# A nanobody against a HicB family protein

A leucine on one of the target's helices lies at the center of this binding site, flanked by acidic side chains and a nearby strand. The target is a HicB family protein, or possibly one domain of it, from Candidatus Atribacteria bacterium HGW-Atribacteria-1. Every structure and binding effect here is predicted by computer, not measured.

Target: MKKEMIYIILTYMINKEDKMFFAHCPELDIASQGETVEEANNNLKDAVILYLDTIEELGTREEIFKKRNIKIYHYKPKPTSRKINMPKSYNNFPFITQQAMSIT

Starting nanobody: QVQLVESGGGLVQAGGSLRLSCTASGRNLDTFLIAWFRQAPGKEREFLATVDWGDGNTYYMDSVKGRFTISRDKGKNTVYLQMDSLKPEDTAVYYCTARLKGKKGSGYWGQGTQVTVSS

A model of the two together, with the target as the first chain:
């Protein structure tokens, strides 16, 4: 049976609190932190990958996606938000970006 | 190749605290994320927190941030979940899992430890 390519769109929101940066994926309700914007974002991506792999293994991914209104695409969807760009000023928080993610 | 054993569960009154342990053996964990999940009766397994074994960075579900703290002790090959301000709805079997960072695949799981919070 041919393996189907499937995608979802996730939102990554980054805020600054004191000297730390916090990244949040609202679709999955997963958060991370880091001492820089890049670190917080990369930590969030790692946690998201762990979570998605785990719920696939447990067989609960489809149920969770339905409950969280996460749309599954059978083609790579077009990005609907701007790419993450480092602002010229670090005062423009939160940073918000959306990315298509393969979950095959 | 990785064996995980959870311990530290038990009965606790609401408002109390527990510290769960997940002890690993079998191989070097520097490229792993170690995570805690829980499963309450009749519910699906729920993500709580993860720690990057190598650098110690932590990640939490928003609903438990501030009450639960994940940490690791490399000397004891152990990941901890400190649970404070416990509520009856925290009653569940708590599982740890270890997965290679950034790599798709099956994870390693412990057997679980029961936490029961009475009102």
């Amino acid at each position: 049976m041919k393996k189907e390519m499937i995608y979802i769109i996730l939102t990554y929101m980054i805020n600054k609190e004191d000297k730390m940066f916090f990244a949040h994926c609202p679709e999955l309700d997963i958060a991370s932190q880091g001492e820089t914007v890049e670190e917080a974002n990369n930590n969030l991506k790692d946690a998201v990958i762990l979570y998605l792999d785990t719920i696939e293994e447990l067989g609960t991914r489809e149920e969770i996606f339905k409950k969280r209104n996460i749309k599954i695409y059978h083609y790579k969807p077009k990005p609907t938000s701007r790419k993450i760009n480092m602002p010229k000023s670090y005062n423009n928080f939160p940073f918000i970006t959306q990315q298509a993610m393969s979950i095959t | 190749q990785v064996q995980l054993v959870e311990s530290g569960g038990g009965l606790v009154q609401a408002g109390g605290s527990l510290r769960l342990s997940c002890t690993a053996s079998g191989r070097n964990l520097d490229t792993f994320l170690i995570a805690w999940f829980r499963q309450a009766p009749g519910k699906e397994r729920e993500f709580l927190a993860t720690v990057d074994w190598g650098d110690g960075n932590t990640y939490y579900m928003d609903s438990v941030k501030g009450r639960f703290t994940i940490s690791r002790d490399k000397g004891k090959n152990t990941v901890y979940l400190q649970m404070d301000s416990l509520k009856p709805e925290d009653t569940a079997v708590y599982y740890c899992t270890a997965r290679l960072k950034g790599k798709k695949g099956s994870g390693y799981w412990g057997q679980g430890t029961q936490v029961t919070v009475s009102s």

Numbering runs sequentially along each chain and follows no antibody scheme. The binder's Leu33, Ala35, Phe37, Phe47 and Arg99 surround that central leucine, target Leu50. Binder CDR2 lies near the strand, while CDR3 faces target Asp53, Glu56 and Glu57. All mutations are in the binder, and each variant is compared with its parent, the best design so far.

## Tyrosine 59 to leucine, arginine 99 to phenylalanine

Predicted affinity is much lower, and no reliable pose emerges. In the parent, Tyr59 in CDR2 hydrogen-bonds to target Asn43, and Arg99 in CDR3 forms a salt bridge with target Glu57. Neither hydrophobic replacement can make those bonds, and either could be responsible.

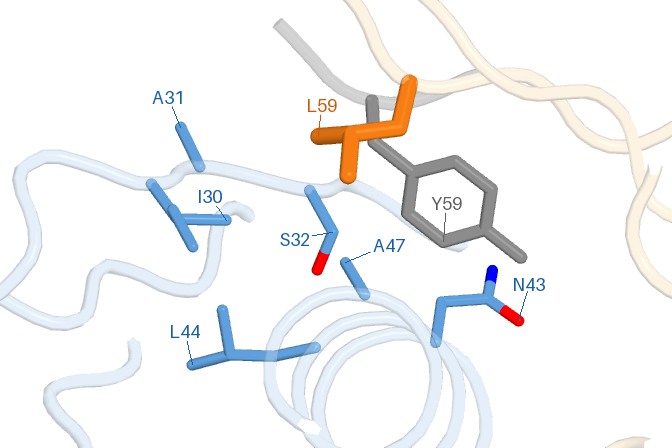
Tyrosine 59 to leucine near target Ser32, Asn43 and Ala47, with the old side chain gray, the new one orange and target residues blue. Throughout, dashed lines are the polar contacts of just the one model drawn; some don't hold up in repeat predictions, and the text doesn't count them.

## Glycine 102 to tyrosine, glycine 107 to tyrosine

This pair leaves predicted affinity far lower and the pose uncertain. Within the parent's CDR3, Gly102 only grazes target Ile49, but the Gly107 backbone hydrogen-bonds to target Glu57. Two large rings may crowd or reshape the loop.

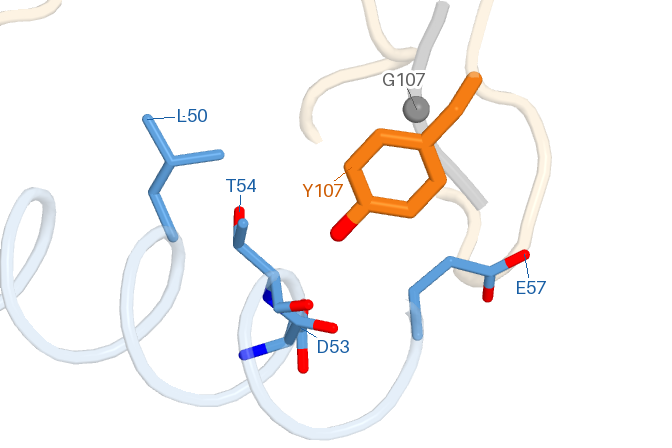
Glycine 107 to tyrosine near target Thr54 and Glu57.

## Alanine 35 to leucine

Predicted affinity drops steeply, with no dependable pose. Ala35 in CDR1 already rests against target Leu50, so three more carbons probably overfill the space.

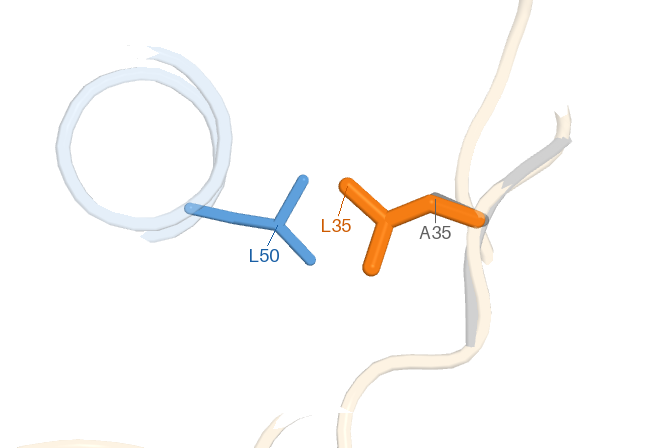
Alanine 35 to leucine beside target Leu50, overlaid on the parent's pose.

## Leucine 100 to glutamate, lysine 103 to tyrosine

Predicted affinity is essentially unchanged, and the parent stays. In CDR3, position 100 has no lasting target contact before or after, and position 103 merely brushes target Asp53. The variant tolerates losing Arg99's contact with target Leu50 and Lys104's salt bridge to target Glu56.

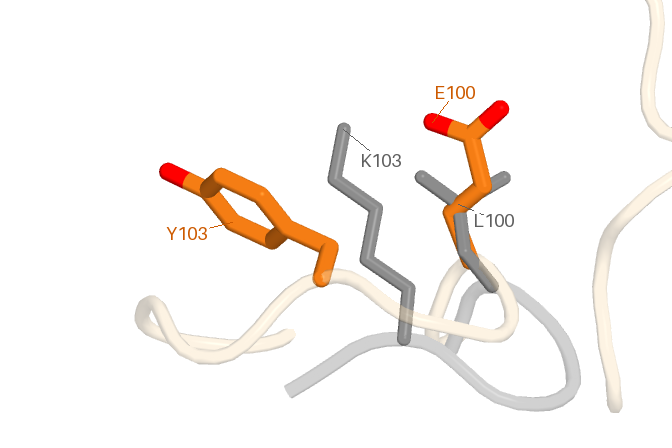
Leucine 100 to glutamate and lysine 103 to tyrosine, with no target residue near enough to draw.

## Asparagine 57 to serine, serine 106 to asparagine

Predicted affinity is higher, and both mutations pass into the new parent. Position 57 in CDR2 still only skims target Glu39 and Asn43, whereas the longer Asn106 in CDR3 now lies against target Glu57. Binder Tyr59 gains contact with target Asp46, and Trp109 loses target Leu58. Closer CDR3 packing may help, though neither mutation is tested alone.

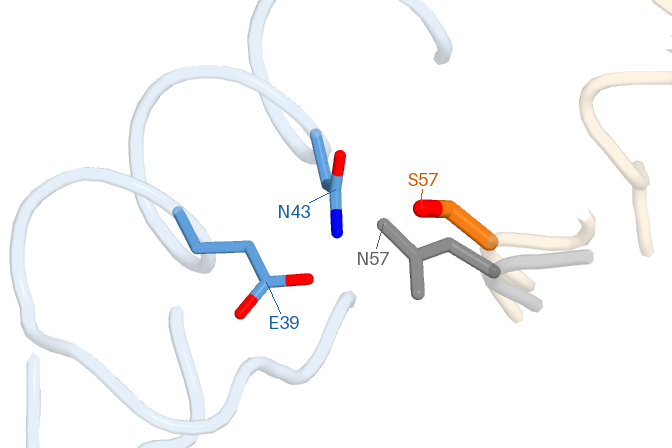
Asparagine 57 to serine near target Glu39 and Asn43.

## Arginine 99 to serine

The variant has much lower predicted affinity and no settled pose. Arg99 lies along target Leu50 and Asp53 while pairing with Glu57. Serine offers neither that reach nor that charge.

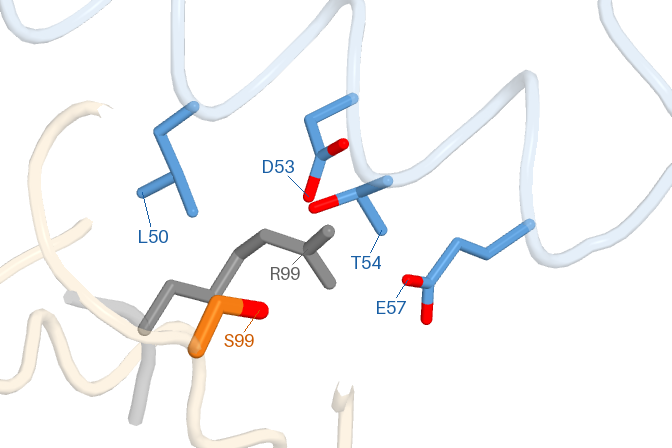
Arginine 99 to serine near target Leu50, Asp53 and Glu57.

## Arginine 99 to threonine

Again predicted affinity is far lower, and the pose is unresolved. Threonine's extra methyl group apparently cannot replace a long chain that reaches target Glu57.

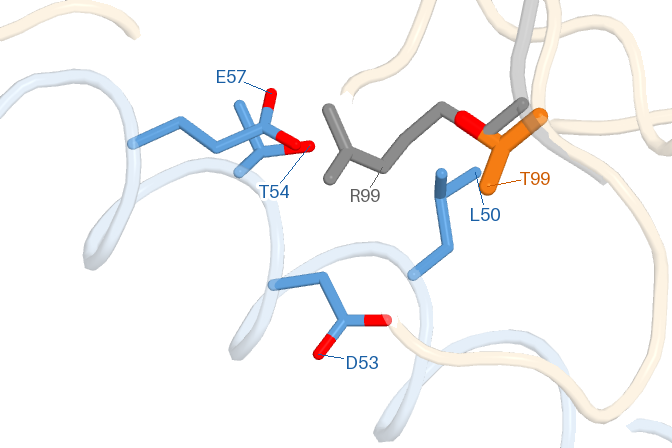
Arginine 99 to threonine near target Leu50, Asp53 and Glu57.

## Leucine 33 to isoleucine, glycine 107 to serine

Modest as these mutations look, predicted affinity falls sharply and no clear pose remains. Leu33 in CDR1 contacts target Asp46 and Leu50, and isoleucine branches closer to the backbone. Serine adds a side chain where the binder's backbone meets target Glu57. Either could spoil the fit.

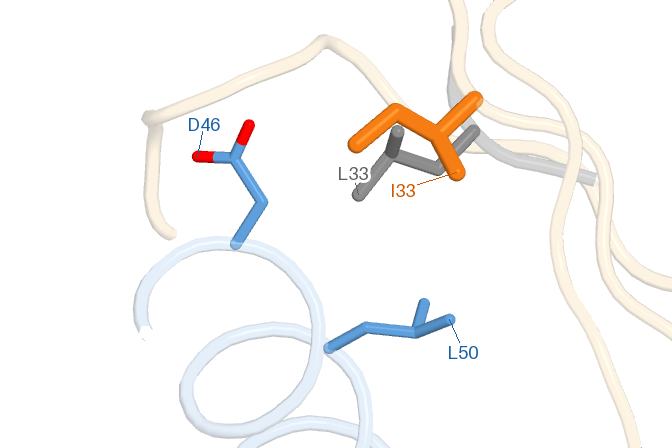
Leucine 33 to isoleucine near target Asp46 and Leu50.

## Lysine 104 to serine, glycine 107 to lysine

The result is much lower predicted affinity, without a trustworthy pose. Lys104 in CDR3 pairs with target Glu56 and hydrogen-bonds to the backbone of target Thr104. Moving the charge to position 107 preserves the loop's net charge but may obstruct its close approach to target Glu57.

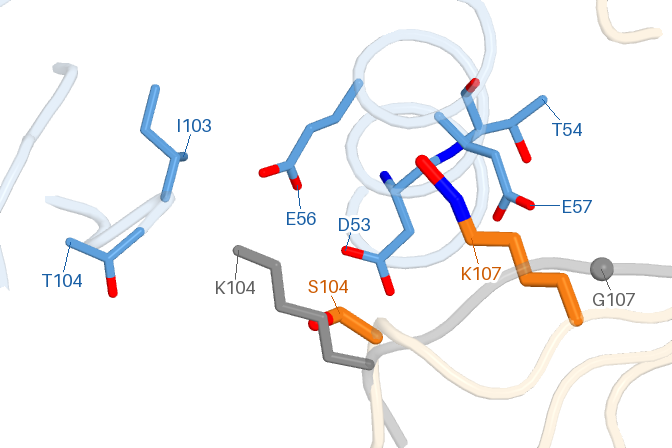
Lysine 104 to serine and glycine 107 to lysine near target Glu56, Glu57 and Thr104.

## Serine 57 to arginine, arginine 99 to tyrosine

Predicted affinity is far below the parent's, and the pose is doubtful. Arginine adds bulk near target Glu39 and Asn43, while tyrosine cannot form the salt bridge to target Glu57. The earlier single mutations suggest that losing Arg99 could be enough.

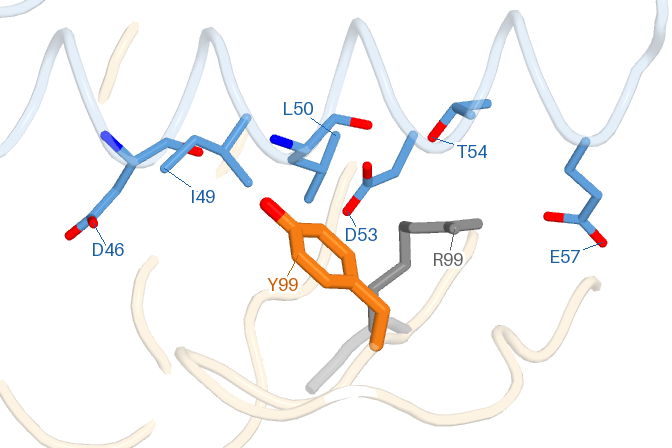
Arginine 99 to tyrosine near target Leu50, Asp53 and Glu57, overlaid on the parent's pose.

## Tyrosine 59 to threonine

Predicted affinity is much higher, and this variant becomes the parent. Tyrosine touched target Ser32, Asn43, Asp46 and Ala47, hydrogen-bonding to Asn43. Threonine keeps Ser32 and Ala47, adds Ala31 and shifts the hydrogen bond to Ser32. Binder Asp62 gains contact with target Asp29, while Lys65 leaves target Phe22. The smaller side chain seems to let the binder settle against the target's strand.

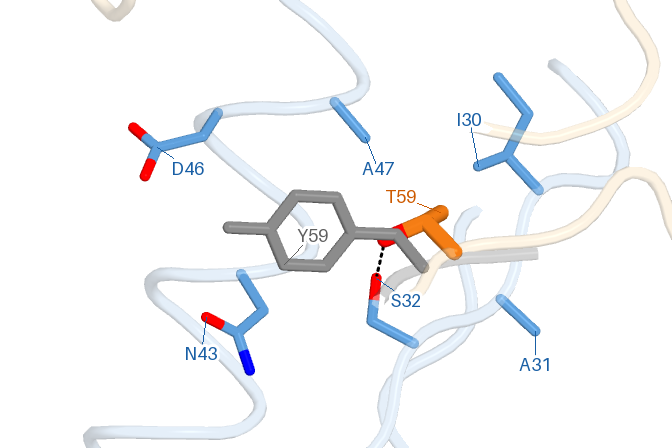
Tyrosine 59 to threonine near target Ala31, Ser32, Asn43 and Ala47.

## Leucine 33 to proline, threonine 59 to asparagine

Together these make predicted affinity much lower. Asn59 keeps the hydrogen bond to target Ser32 but loses Ala31, and Pro33 keeps target Leu50 but loses Asp46. Binder Phe37 and Phe47 both part from target Leu50. A new salt bridge from binder Lys101 to target Asp46 apparently cannot offset the weaker packing.

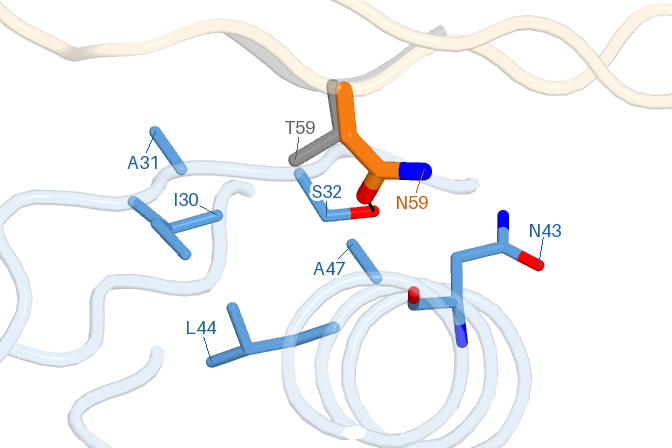
Threonine 59 to asparagine near target Ala31, Ser32 and Ala47.

## Arginine 99 to leucine, asparagine 106 to serine

Predicted affinity is far lower, and the binder cannot be placed reliably. Both original residues contact target Glu57. Leucine has no charge to offer it, and the starting design's serine hardly reached it.

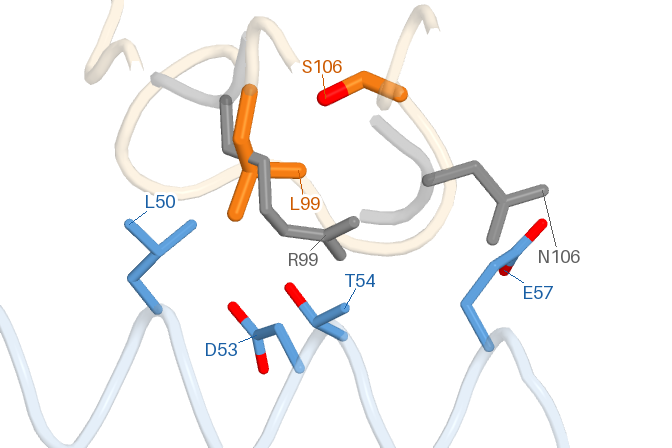
Arginine 99 to leucine and asparagine 106 to serine near target Leu50 and Glu57.

## Alanine 35 to valine

Two added methyl groups bring much lower predicted affinity. Val35 still touches target Leu50, but binder Phe37 and Phe47 no longer do, and binder Thr50 loses target Ala47. Although Trp109 regains target Leu58, valine seems to wedge the central surfaces apart.

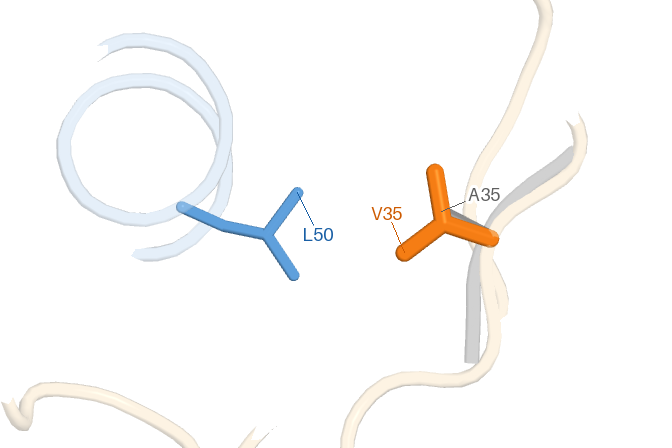
Alanine 35 to valine beside target Leu50.

## Leucine 33 to histidine, arginine 99 to proline

Here predicted affinity is much lower, with no convincing pose. Both original side chains contact target Leu50. Histidine puts a polar ring beside it, while proline removes the salt bridge and constrains the CDR3 backbone. Their effects cannot be separated.

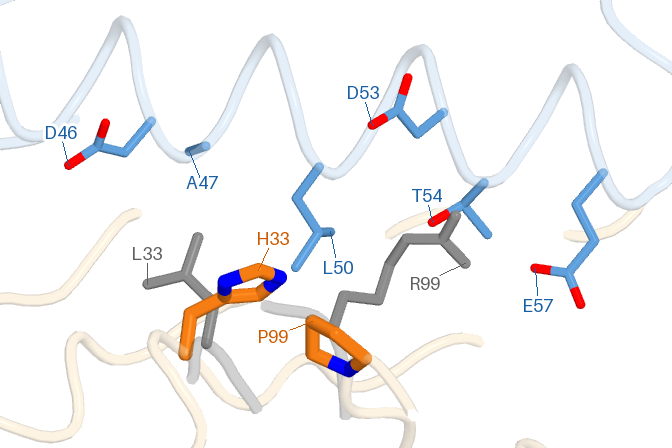
Leucine 33 to histidine and arginine 99 to proline near target Asp46, Leu50 and Glu57, overlaid on the parent's pose.

## Lysine 104 to threonine

Predicted affinity holds about level, so the parent is retained. The threonine gives up target Glu56 and Thr104 for Asp53. Binder Asn106 and Gly107 lose target Glu57, but Arg99 gains a salt bridge, and Gly105 a backbone hydrogen bond, to target Asp53. The loop seems to trade partners evenly, which casts suspicion on position 107 in the earlier variant that changed both 104 and 107.

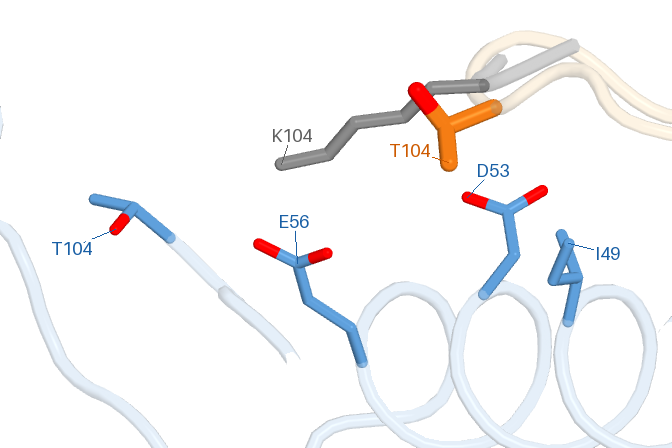
Lysine 104 to threonine near target Asp53, Glu56 and Thr104.

## Arginine 99 to asparagine, asparagine 106 to lysine

This variant's predicted affinity is lower. Asn99 keeps target Leu50 but loses Asp53, Thr54 and the salt bridge to Glu57. Lys106 lies against that glutamate, and Lys104 gains target Asp53. The added charge may partly compensate, since the loss is milder than in the other variants lacking Arg99.

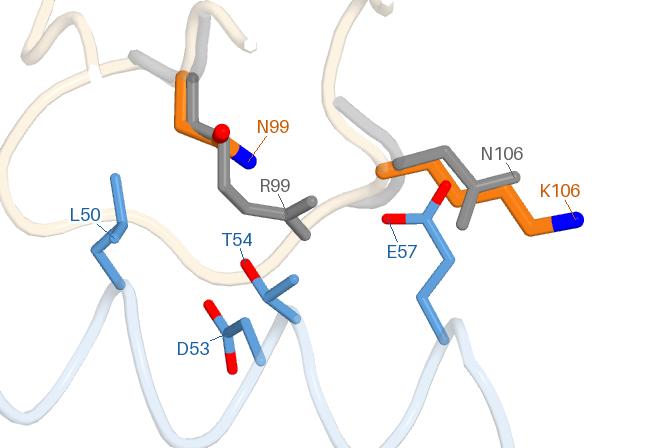
Arginine 99 to asparagine and asparagine 106 to lysine near target Leu50, Asp53 and Glu57.

## Leucine 33 to valine

Shortening this side chain gives lower predicted affinity. Val33 touches target Leu50 but misses Asp46. Binder Thr50 replaces Phe47 against target Leu50, and Thr59 shifts toward target Asn43, losing Ala31 and its hydrogen bond to Ser32. Leucine's reach may hold the neighboring contacts in register.

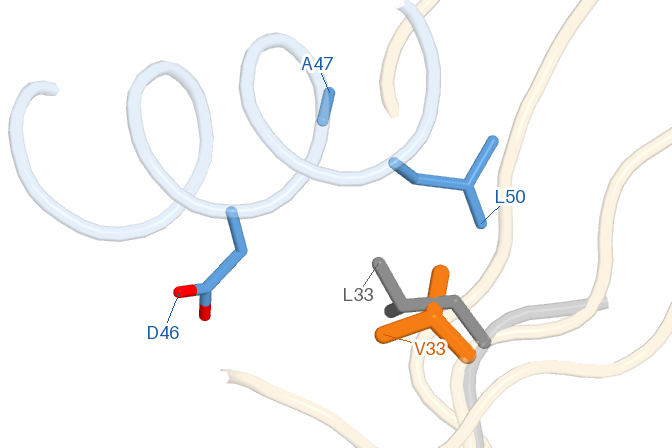
Leucine 33 to valine near target Asp46 and Leu50.

## Leucine 33 to glycine, threonine 59 to tyrosine

Predicted affinity ends up far lower, with the pose undetermined. Glycine removes the side chain touching target Asp46 and Leu50, while tyrosine undoes the favorable change beside target Ser32. Earlier parents had a defined pose with Tyr59, so Gly33 probably contributes.

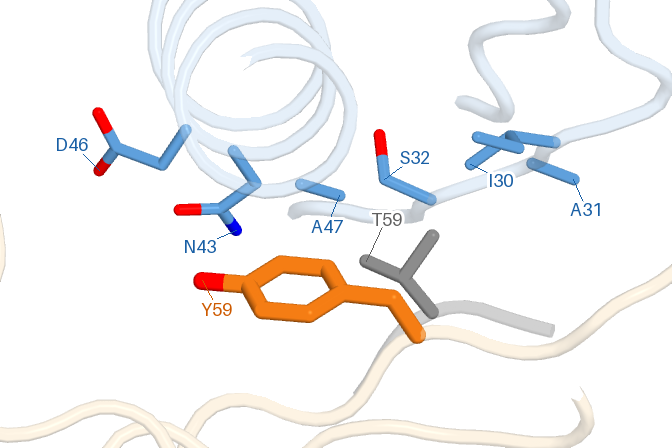
Threonine 59 to tyrosine near target Ala31, Ser32 and Asn43.

## What the target wants

The best design carries asparagine 57 to serine, tyrosine 59 to threonine and serine 106 to asparagine. Its interface is confidently modelled, and its predicted affinity is much higher than the starting nanobody's.

Final nanobody: QVQLVESGGGLVQAGGSLRLSCTASGRNLDTFLIAWFRQAPGKEREFLATVDWGDGSTTYMDSVKGRFTISRDKGKNTVYLQMDSLKPEDTAVYYCTARLKGKKGNGYWGQGTQVTVSS

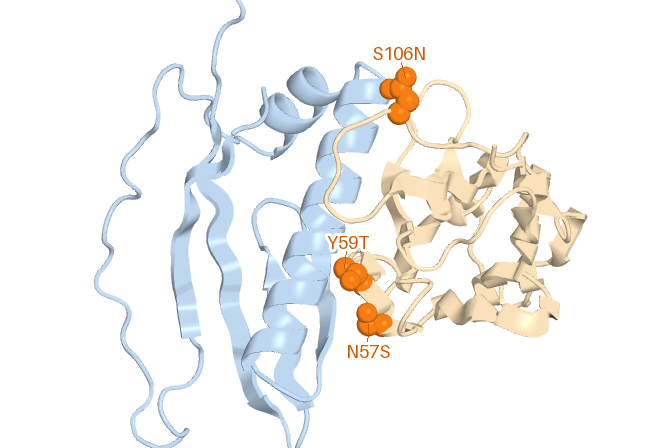
The final complex, with the target pale blue, the binder pale orange and the mutated side chains as orange spheres.

The predictions favor a close hydrophobic fit around target Leu50, with leucine at binder position 33 and a small alanine at 35, alongside the unmutated Phe37 and Phe47. At the target's strand they favor a compact hydroxyl-bearing side chain, binder Thr59, hydrogen-bonded to target Ser32. Along the acidic helix they favor the length and positive charge of binder Arg99, paired with target Glu57.

Binder Ser57 and Asn106 are supported only as a pair, and Gly107 looks worth keeping, although it never changes alone. Positions 100, 103 and 104 accept some variation. The changes to avoid are added bulk at 35, a shorter side chain at 33, a return to tyrosine at 59 and an uncharged residue at 99.